# Designing a minibinder for a DUF4873 protein

The target is a DUF4873 domain-containing protein from Pseudonocardia.

Target sequence: MSTHDTSHDDDGYRGPATLTVGDREMAVQALLDARHEPLDGRMHWFGRLTGDDLADALGHRAADAVLTTPQGRSQARVGDVDAWGRYRVSGIGTPPFGLPVVDIDD

Starting binder sequence: SKADNIRGVNLFVDGETVYIELTRRIKKGVKKQYIVVTSNNVETVKRVLRKYLRRRSLKLMFLKSIREEKKKTSNPELLRIMDSFEEFVLELLQ

Folding the sequences together gives this model.
Amino acid sequence: MSTHDTSHDDDGYRGPATLTVGDREMAVQALLDARHEPLDGRMHWFGRLTGDDLADALGHRAADAVLTTPQGRSQARVGDVDAWGRYRVSGIGTPPFGLPVVDIDD
Amino acid sequence: SKADNIRGVNLFVDGETVYIELTRRIKKGVKKQYIVVTSNNVETVKRVLRKYLRRRSLKLMFLKSIREEKKKTSNPELLRIMDSFEEFVLELLQ
């Protein structure tokens, strides 16, 4: 839900997403970021997913996936669950969220 | 302000997309922020960058990154975008 908060993270995404693994679509909460990697010259994006269905669907396995947010969709790799049930997600190229065009924070 | 903490402004290309990377100083190191540039937002991005390109060193850094990236780019649409930013920063260096 958008608010008139003048303080926010200019380079990431926090919010709802859909993780698709095979035929299974799962509602998740995503915390994502992106960085240019000089070694390969590519944009990399990465973050963490939480959601009630992830443990049942993935357990301790890694999987190829599609991550969809209201701002975009990208191929992803998901896995590496931590002790709090948070799954690592990553991809290379265009992130599945929009990077800001203009930073209007003071 | 955010402009006071800017330590880097660099352009690069990935695929068909021009990015501008802003590097900011924060308490625990640096934070990087990315702006996507398209043919439709070039002038808007320039307006934003005027706020951040305050020091000659940042202008020279940005210019260098544009020139280095142009050497690696053959797509004429992307080259036109980069030429526009090169002209912009050269005007700021006058």

All structures and binding outcomes here are predicted by computation, and none has been measured.

## The binder's strands and their surroundings

What does p.Gln33Asn do in the binder's third strand? The predicted effect is neutral. Gln33 only grazes target Asp10, Asp11, Pro100 and Asp103, while the shorter asparagine rests against target Val102 in a shifted pose. The starting sequence remains the working design, against which each variant is compared.

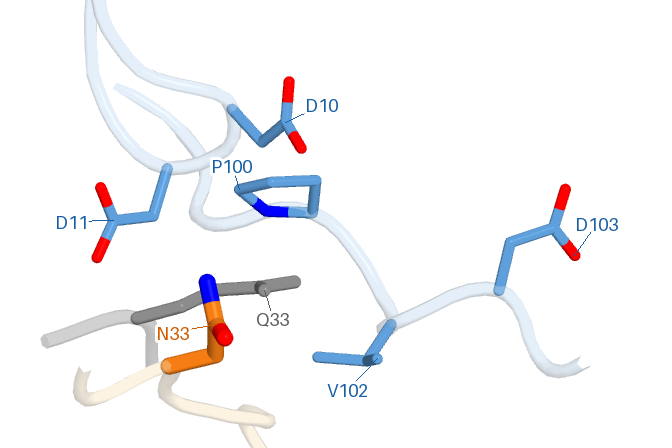
Binder p.Gln33Asn, with the old side chain gray, the new one orange, and target Asp10, Asp11, Pro100, Val102 and Asp103 blue. These views use one predicted model apiece and draw its polar contacts as dashes; a bond that most other predictions lack is treated as absent in the text.

How does the binder fare with p.Phe12His in the first strand and p.Tyr34Gln in the third? It comes out far behind in the prediction. Both original rings lie against target His36 and Met43, and Tyr34 also meets target Arg35 and Leu99 and hydrogen-bonds to the His36 backbone. The variant has no reliable pose, plausibly because more polar side chains cover this patch poorly, though neither replacement is isolated.

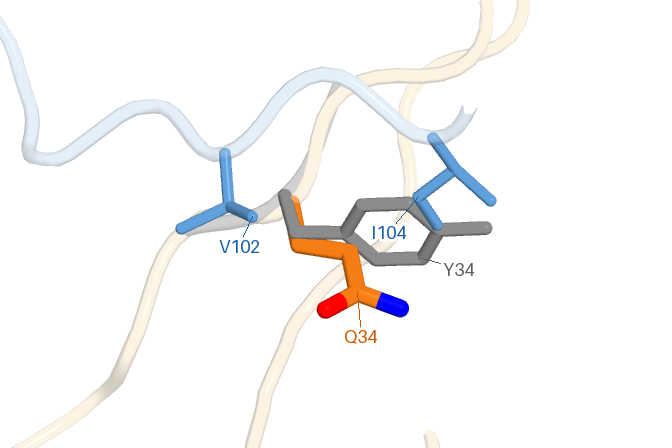
Binder p.Tyr34Gln with target Val102 and Ile104, the old binder overlaid on the new pose.

What follows from p.Asp14Tyr in the first strand? This replacement is predicted to impair binding. Asp14 forms a salt bridge with target Arg42 and a hydrogen bond to the backbone of target Met43. Tyrosine is bulky and uncharged, which may explain why the variant cannot be placed with confidence.

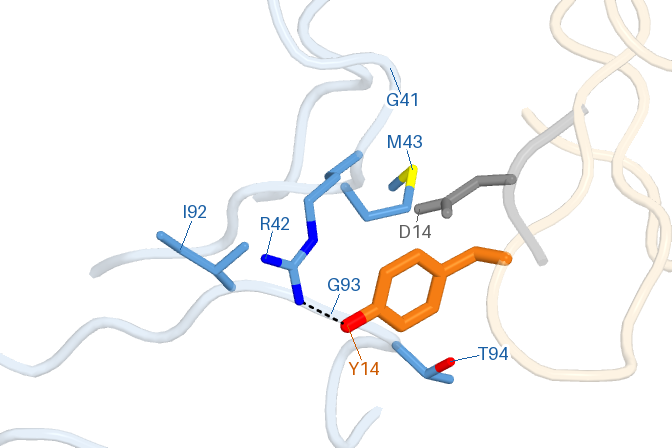
Binder p.Asp14Tyr with target Gly41, Arg42 and Met43.

Does p.Lys2Tyr, in the binder's N-terminal loop, make a difference? The prediction is essentially unchanged. Lys2 has no lasting contact here, and although the tyrosine ring reaches target Val102, that extra packing brings no evident advantage.

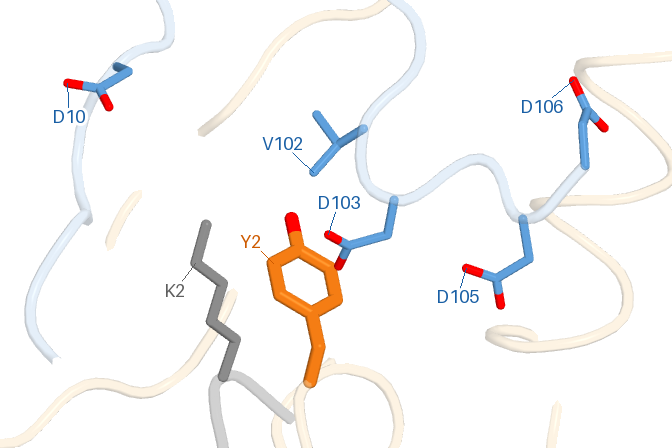
Binder p.Lys2Tyr with target Val102, Asp103 and Asp105.

What happens when p.Tyr19Glu and p.Glu21Asp in the second strand join p.Tyr34Ser in the third? The predicted effect is strongly negative. Both binder tyrosines cover target Met43 and Leu99, whereas Glu21 merely brushes target His36. No dependable pose emerges. Glutamate and serine are poor partners for nonpolar side chains, so losing the rings is a likely cause.

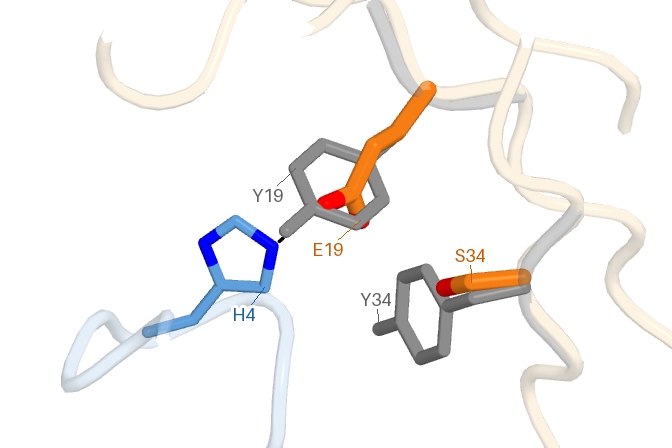
Binder p.Tyr34Ser and p.Tyr19Glu with target His4, the old binder overlaid on the new pose.

## The first helix, the strands and the target's terminal loops

How much does p.Tyr52Ala matter in the first helix? The variant comes out level in the prediction. Tyr52 has no consistent partner in this pose, so removing its ring seems to cost little. Alanine lightly touches target Ile104, and binder Gln33 gains contact with target Val102.

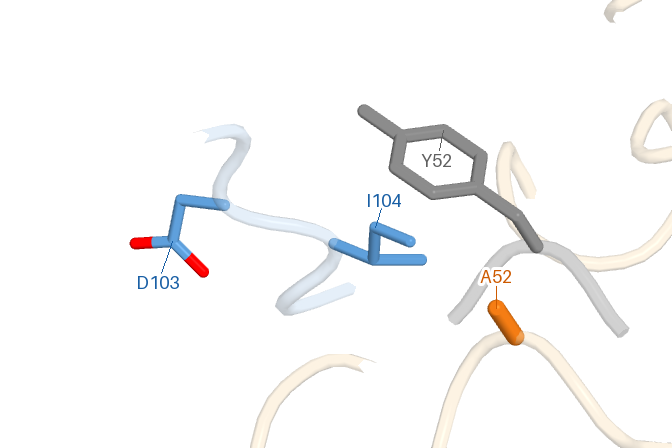
Binder p.Tyr52Ala with target Asp103 and Ile104.

What about p.Gln33Arg in the third strand, p.Val48Thr in the first helix and p.Pro76Lys in the third helix? Together their predicted effect is neutral. Arg33 forms a salt bridge with target Asp11, but the more polar Thr48 loosens valine's contact with target Val102. Binder position 76 stays out of the interface. A gain and a loss may cancel, and the working design stays the same.

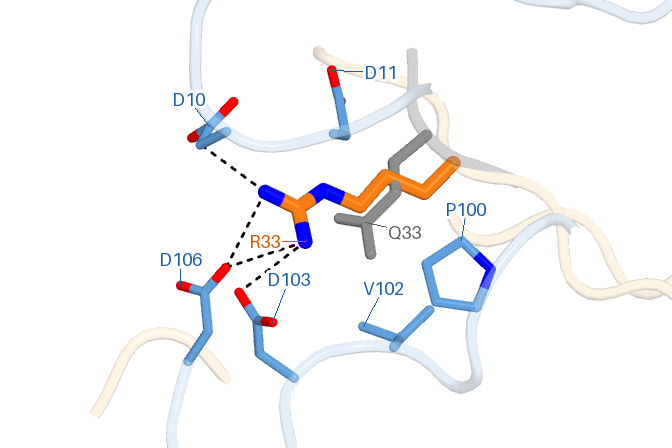
Binder p.Gln33Arg with target Asp10, Asp11 and Val102.

Where do the strand replacements p.Asp14Ala, p.Gln33Arg and p.Ile35Met leave the binder? It comes out ahead in the prediction and becomes the working design. In a shifted pose, Arg33 lies along target Asp10, Asp11 and Gly12, hydrogen-bonds to the Asp10 backbone and pairs with target Asp33. Binder Met35 meets target Pro100, where isoleucine met Val101. Binder Arg24 and Lys31 gain salt bridges to target Asp10 and Asp33, respectively.

These charge pairs may outweigh the losses: Ala14 gives up the bridge to target Arg42, and binder Tyr34 loses its hydrogen bond to target His36. No single replacement can take the credit.

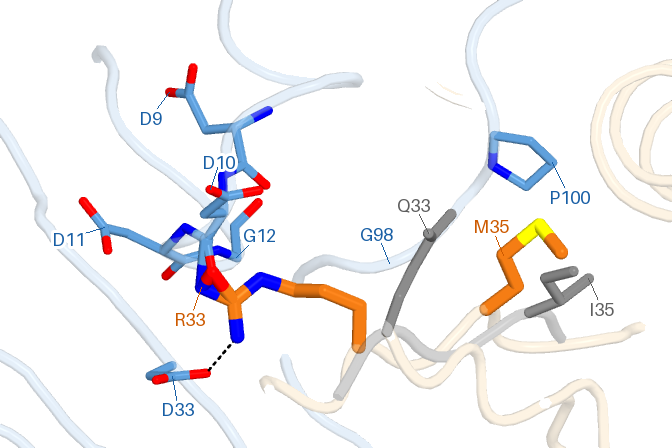
Binder p.Gln33Arg and p.Ile35Met with target Asp10, Asp11, Asp33 and Pro100.

How does the first helix respond to p.Thr44Glu? The predicted effect is negative. Thr44 sits against target Pro100, while glutamate meets Val101 as the pose moves. Binder Tyr34 regains its bond to target His36, but binder Tyr19 loses a hydrogen bond to target Thr94, and binder Arg24 its bridge to target Asp10. A charged side chain may suit this nonpolar stretch poorly.

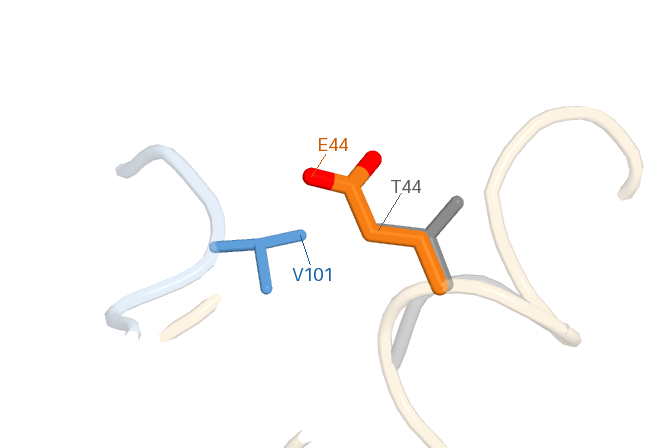
Binder p.Thr44Glu with target Val101, the old binder overlaid on the new pose.

What comes of combining p.Lys2Leu in the N-terminal loop, p.Val36Tyr in the third strand and p.Arg47Trp in the first helix? The set is predicted to impair binding severely, leaving no trustworthy pose. Lys2 and Arg47 have little contact to lose, but Val36 nestles among target Thr94, Gly98 and Leu99, sharing a backbone hydrogen bond with Gly98. Crowding by tyrosine is a reasonable suspicion, though unproven.

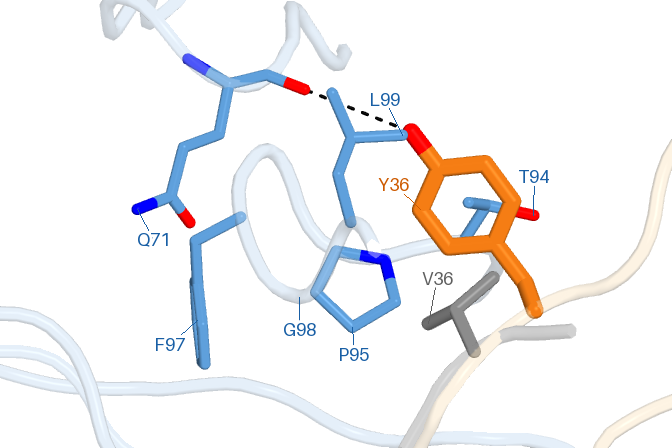
Binder p.Val36Tyr with target Thr94, Gly98 and Leu99.

Do p.Ala14Val and p.Arg33Lys, in the first and third strands, change the picture? This variant falls far behind in the prediction, and its placement is uncertain. Ala14 only skims target His36, Gly41 and Met43, while Arg33 engages target Asp10, Asp11 and Asp33. Lysine keeps the charge but lacks arginine's broad hydrogen-bonding group, and branched valine may fit badly. Either could be responsible.

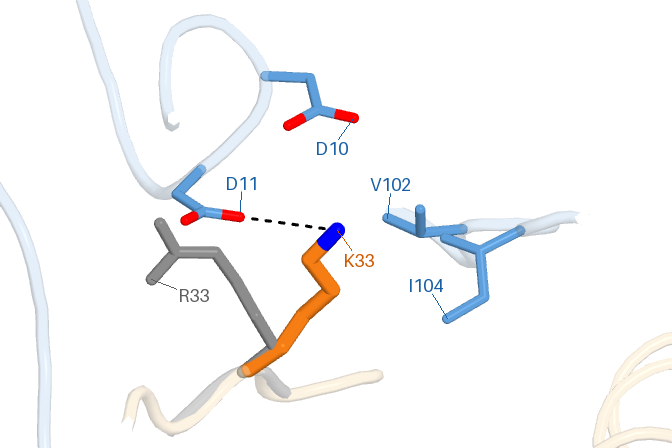
Binder p.Arg33Lys with target Asp10, Asp11, Val102 and Ile104, the old binder overlaid on the new pose.

What is the effect of p.Arg24Ala in the second strand with p.Arg47Met and p.Tyr52Leu in the first helix? Predicted binding stays about the same, so none is kept. Ala24 drops the salt bridge to target Asp10, Met47 loses a faint contact with target Val102, and binder Lys51 loses its bridge to target Asp103. Leu52 gains nonpolar packing against target Ile104, which may compensate.

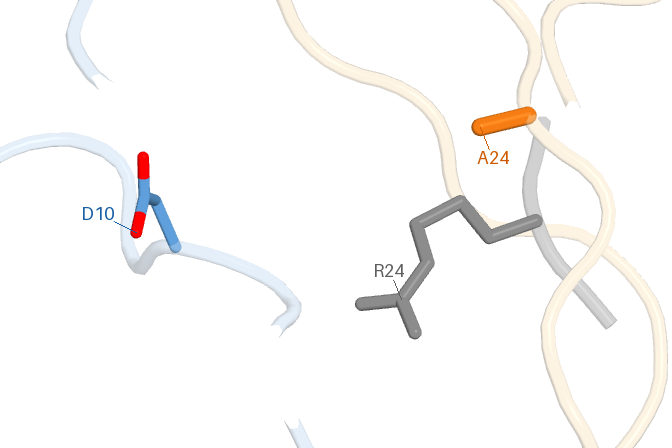
Binder p.Arg24Ala with target Asp10.

## The third strand and its neighbours

How does p.Tyr34Trp play out in the third strand? The predicted effect is sharply negative. In the working design, Tyr34 fits against target Ala34, His36 and Met43, and with tryptophan no convincing pose is found. Because this replacement stands alone, it suggests that the site needs tyrosine's size or hydroxyl as well as an aromatic ring.

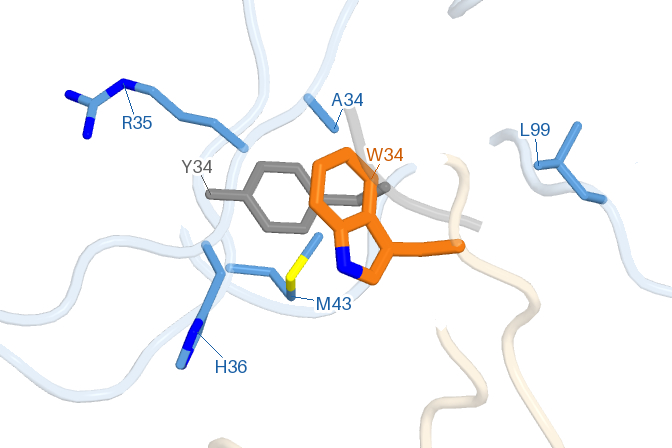
Binder p.Tyr34Trp with target Ala34, His36 and Met43.

And what of p.Thr17Asn in the second strand with p.Val36Ile in the third? The pair is predicted to improve binding and enters the working design. Asn17 keeps threonine's hydrogen bond to target Thr94, and Ile36 keeps the backbone bond to target Gly98. Binder Asn41 gains contact with target Pro100, while polar links from binder Tyr19, Lys31 and Lys51 disappear. These contacts do not clearly explain the gain.

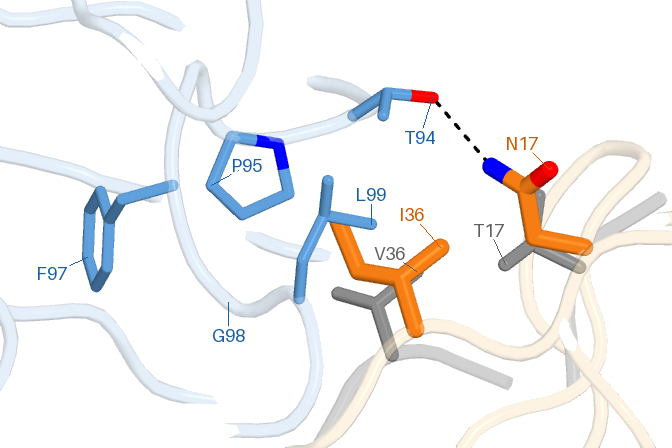
Binder p.Val36Ile and p.Thr17Asn with target Thr94, Gly98 and Leu99.

What if p.Arg33Gln in the third strand accompanies p.Val45Trp in the first helix? The variant lands far behind in the prediction. Gln33 loses arginine's hold on target Asp10, Asp11 and Asp33, and binder Arg24 also parts from Asp10. Trp45 adds target Leu99 to valine's contact with Pro100. Lost charge pairing probably matters, though tryptophan's bulk could contribute.

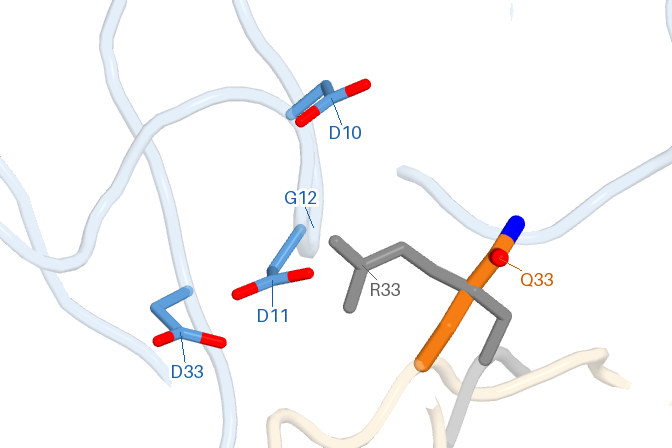
Binder p.Arg33Gln with target Asp10, Asp11, Gly12 and Asp33.

How do p.Lys2Glu in the N-terminal loop and p.Ile36Trp in the third strand perform? They are predicted to impair binding greatly. In this working design, Lys2 forms salt bridges with target Asp9 and Asp103, which a like-charged glutamate cannot keep. Trp36 leans on target Thr94 and loses isoleucine's backbone bond to target Gly98. Both repulsion and crowding are plausible causes.

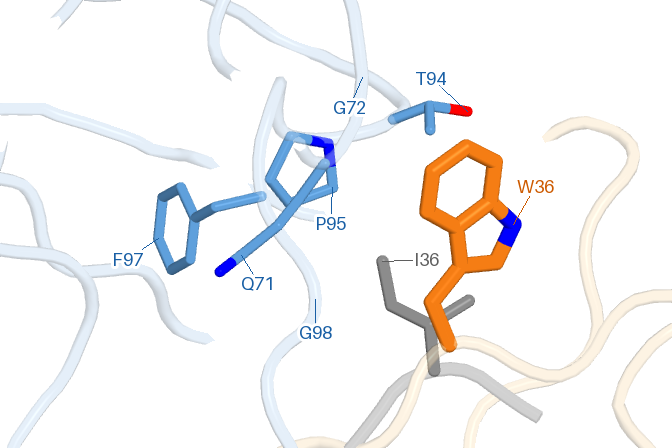
Binder p.Ile36Trp with target Thr94, Pro95 and Gly98.

## The first and second strands

What does p.Ala14Asp do in the first strand? The predicted effect is positive, and the replacement is carried forward. Alanine hardly reaches the target, whereas aspartate restores the salt bridge to target Arg42 and the hydrogen bond to the Met43 backbone. The pose shifts: binder Tyr19 meets target Leu99, binder Met35 meets target Val101, and binder Ile36 forms a backbone bond with target Leu99, while binder Arg24 and Arg33 leave target Asp10. This suggests that alanine was a passenger, or even a cost, in the earlier combination.

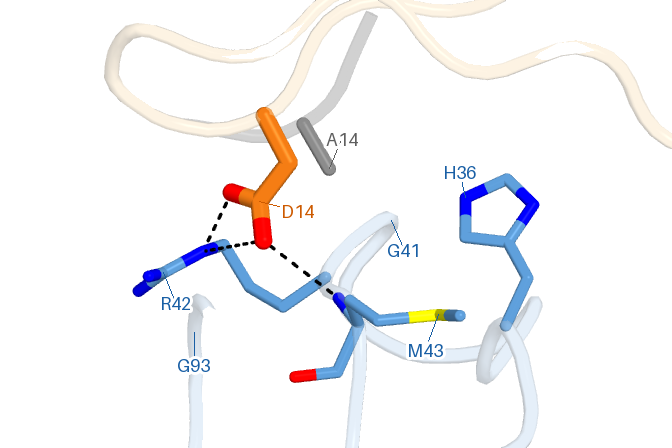
Binder p.Ala14Asp with target His36, Arg42 and Met43.

Does p.Glu21Asp matter in the second strand? It comes out behind in the prediction. Glu21 has only a glancing contact with target His36, and the shorter aspartate has no stable partner. Since the charge is unchanged, reach or aspartate's lower preference for strands may be involved, but the contacts explain little.

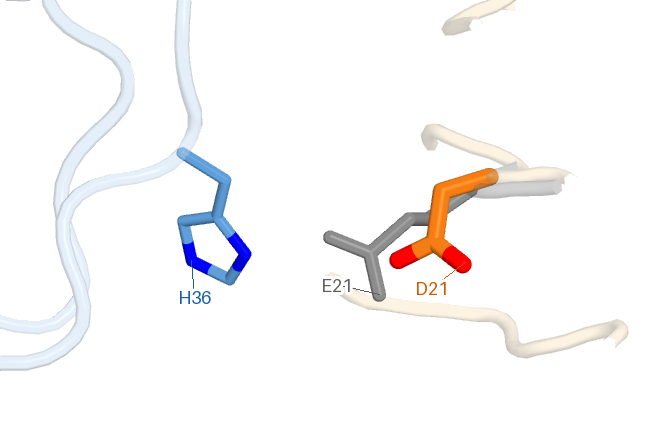
Binder p.Glu21Asp with target His36.

What results from p.Arg24Asn in the second strand and p.Arg33Lys in the third? The pair is predicted to impair binding. Arg33 hydrogen-bonds to the backbone of target His8 and lies against target Asp9, Asp11 and Val102, while lysine rests only on target Asp10. Asn24 loses a slight touch on target Ile104, and binder Tyr52 loses its bond to that residue's backbone. Position 33 looks the likelier cause, but it is not isolated.

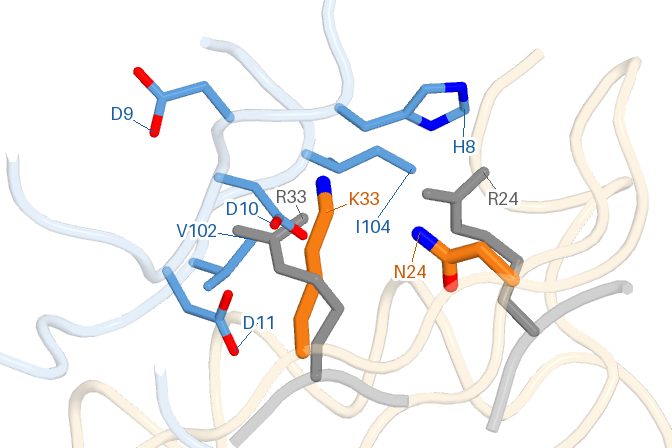
Binder p.Arg33Lys and p.Arg24Asn with target His8, Asp10, Asp11 and Ile104.

## What the target wants at its interface

The best design carries p.Thr17Asn, p.Gln33Arg, p.Ile35Met and p.Val36Ile, and it comes out far ahead of the start in the prediction, with a confidently modelled interface.

Its sequence: SKADNIRGVNLFVDGENVYIELTRRIKKGVKKRYMIVTSNNVETVKRVLRKYLRRRSLKLMFLKSIREEKKKTSNPELLRIMDSFEEFVLELLQ

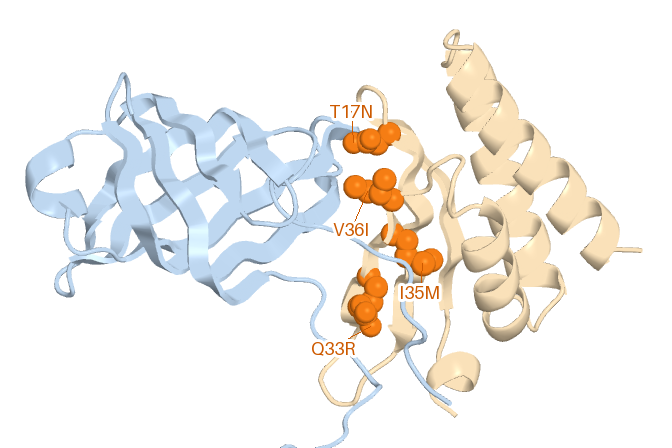
The whole complex, with the target pale blue, the binder pale orange and side chains that differ from the start as orange spheres.

The predictions favor an aromatic centre, with binder Phe12, Tyr19 and Tyr34 covering target His36, Met43 and Leu99. Around it they favor aspartate at binder position 14 to pair with target Arg42, arginine at binder 33 for the target's acidic N-terminal loop, and glutamate over aspartate at binder 21.

They also favor a moderately sized aliphatic residue at binder 36, whose backbone pairs with the target's, along with binder Asn17 bonding to target Thr94 and binder Met35 joining the first helix around target Val101. The support for these choices comes from combined replacements.

The predictions weigh against tryptophan at binder 34 and glutamate at binder 44. They also disfavor combinations that swap the central rings for polar side chains, put a large ring at binder 36, or exchange binder Arg33 for lysine or glutamine.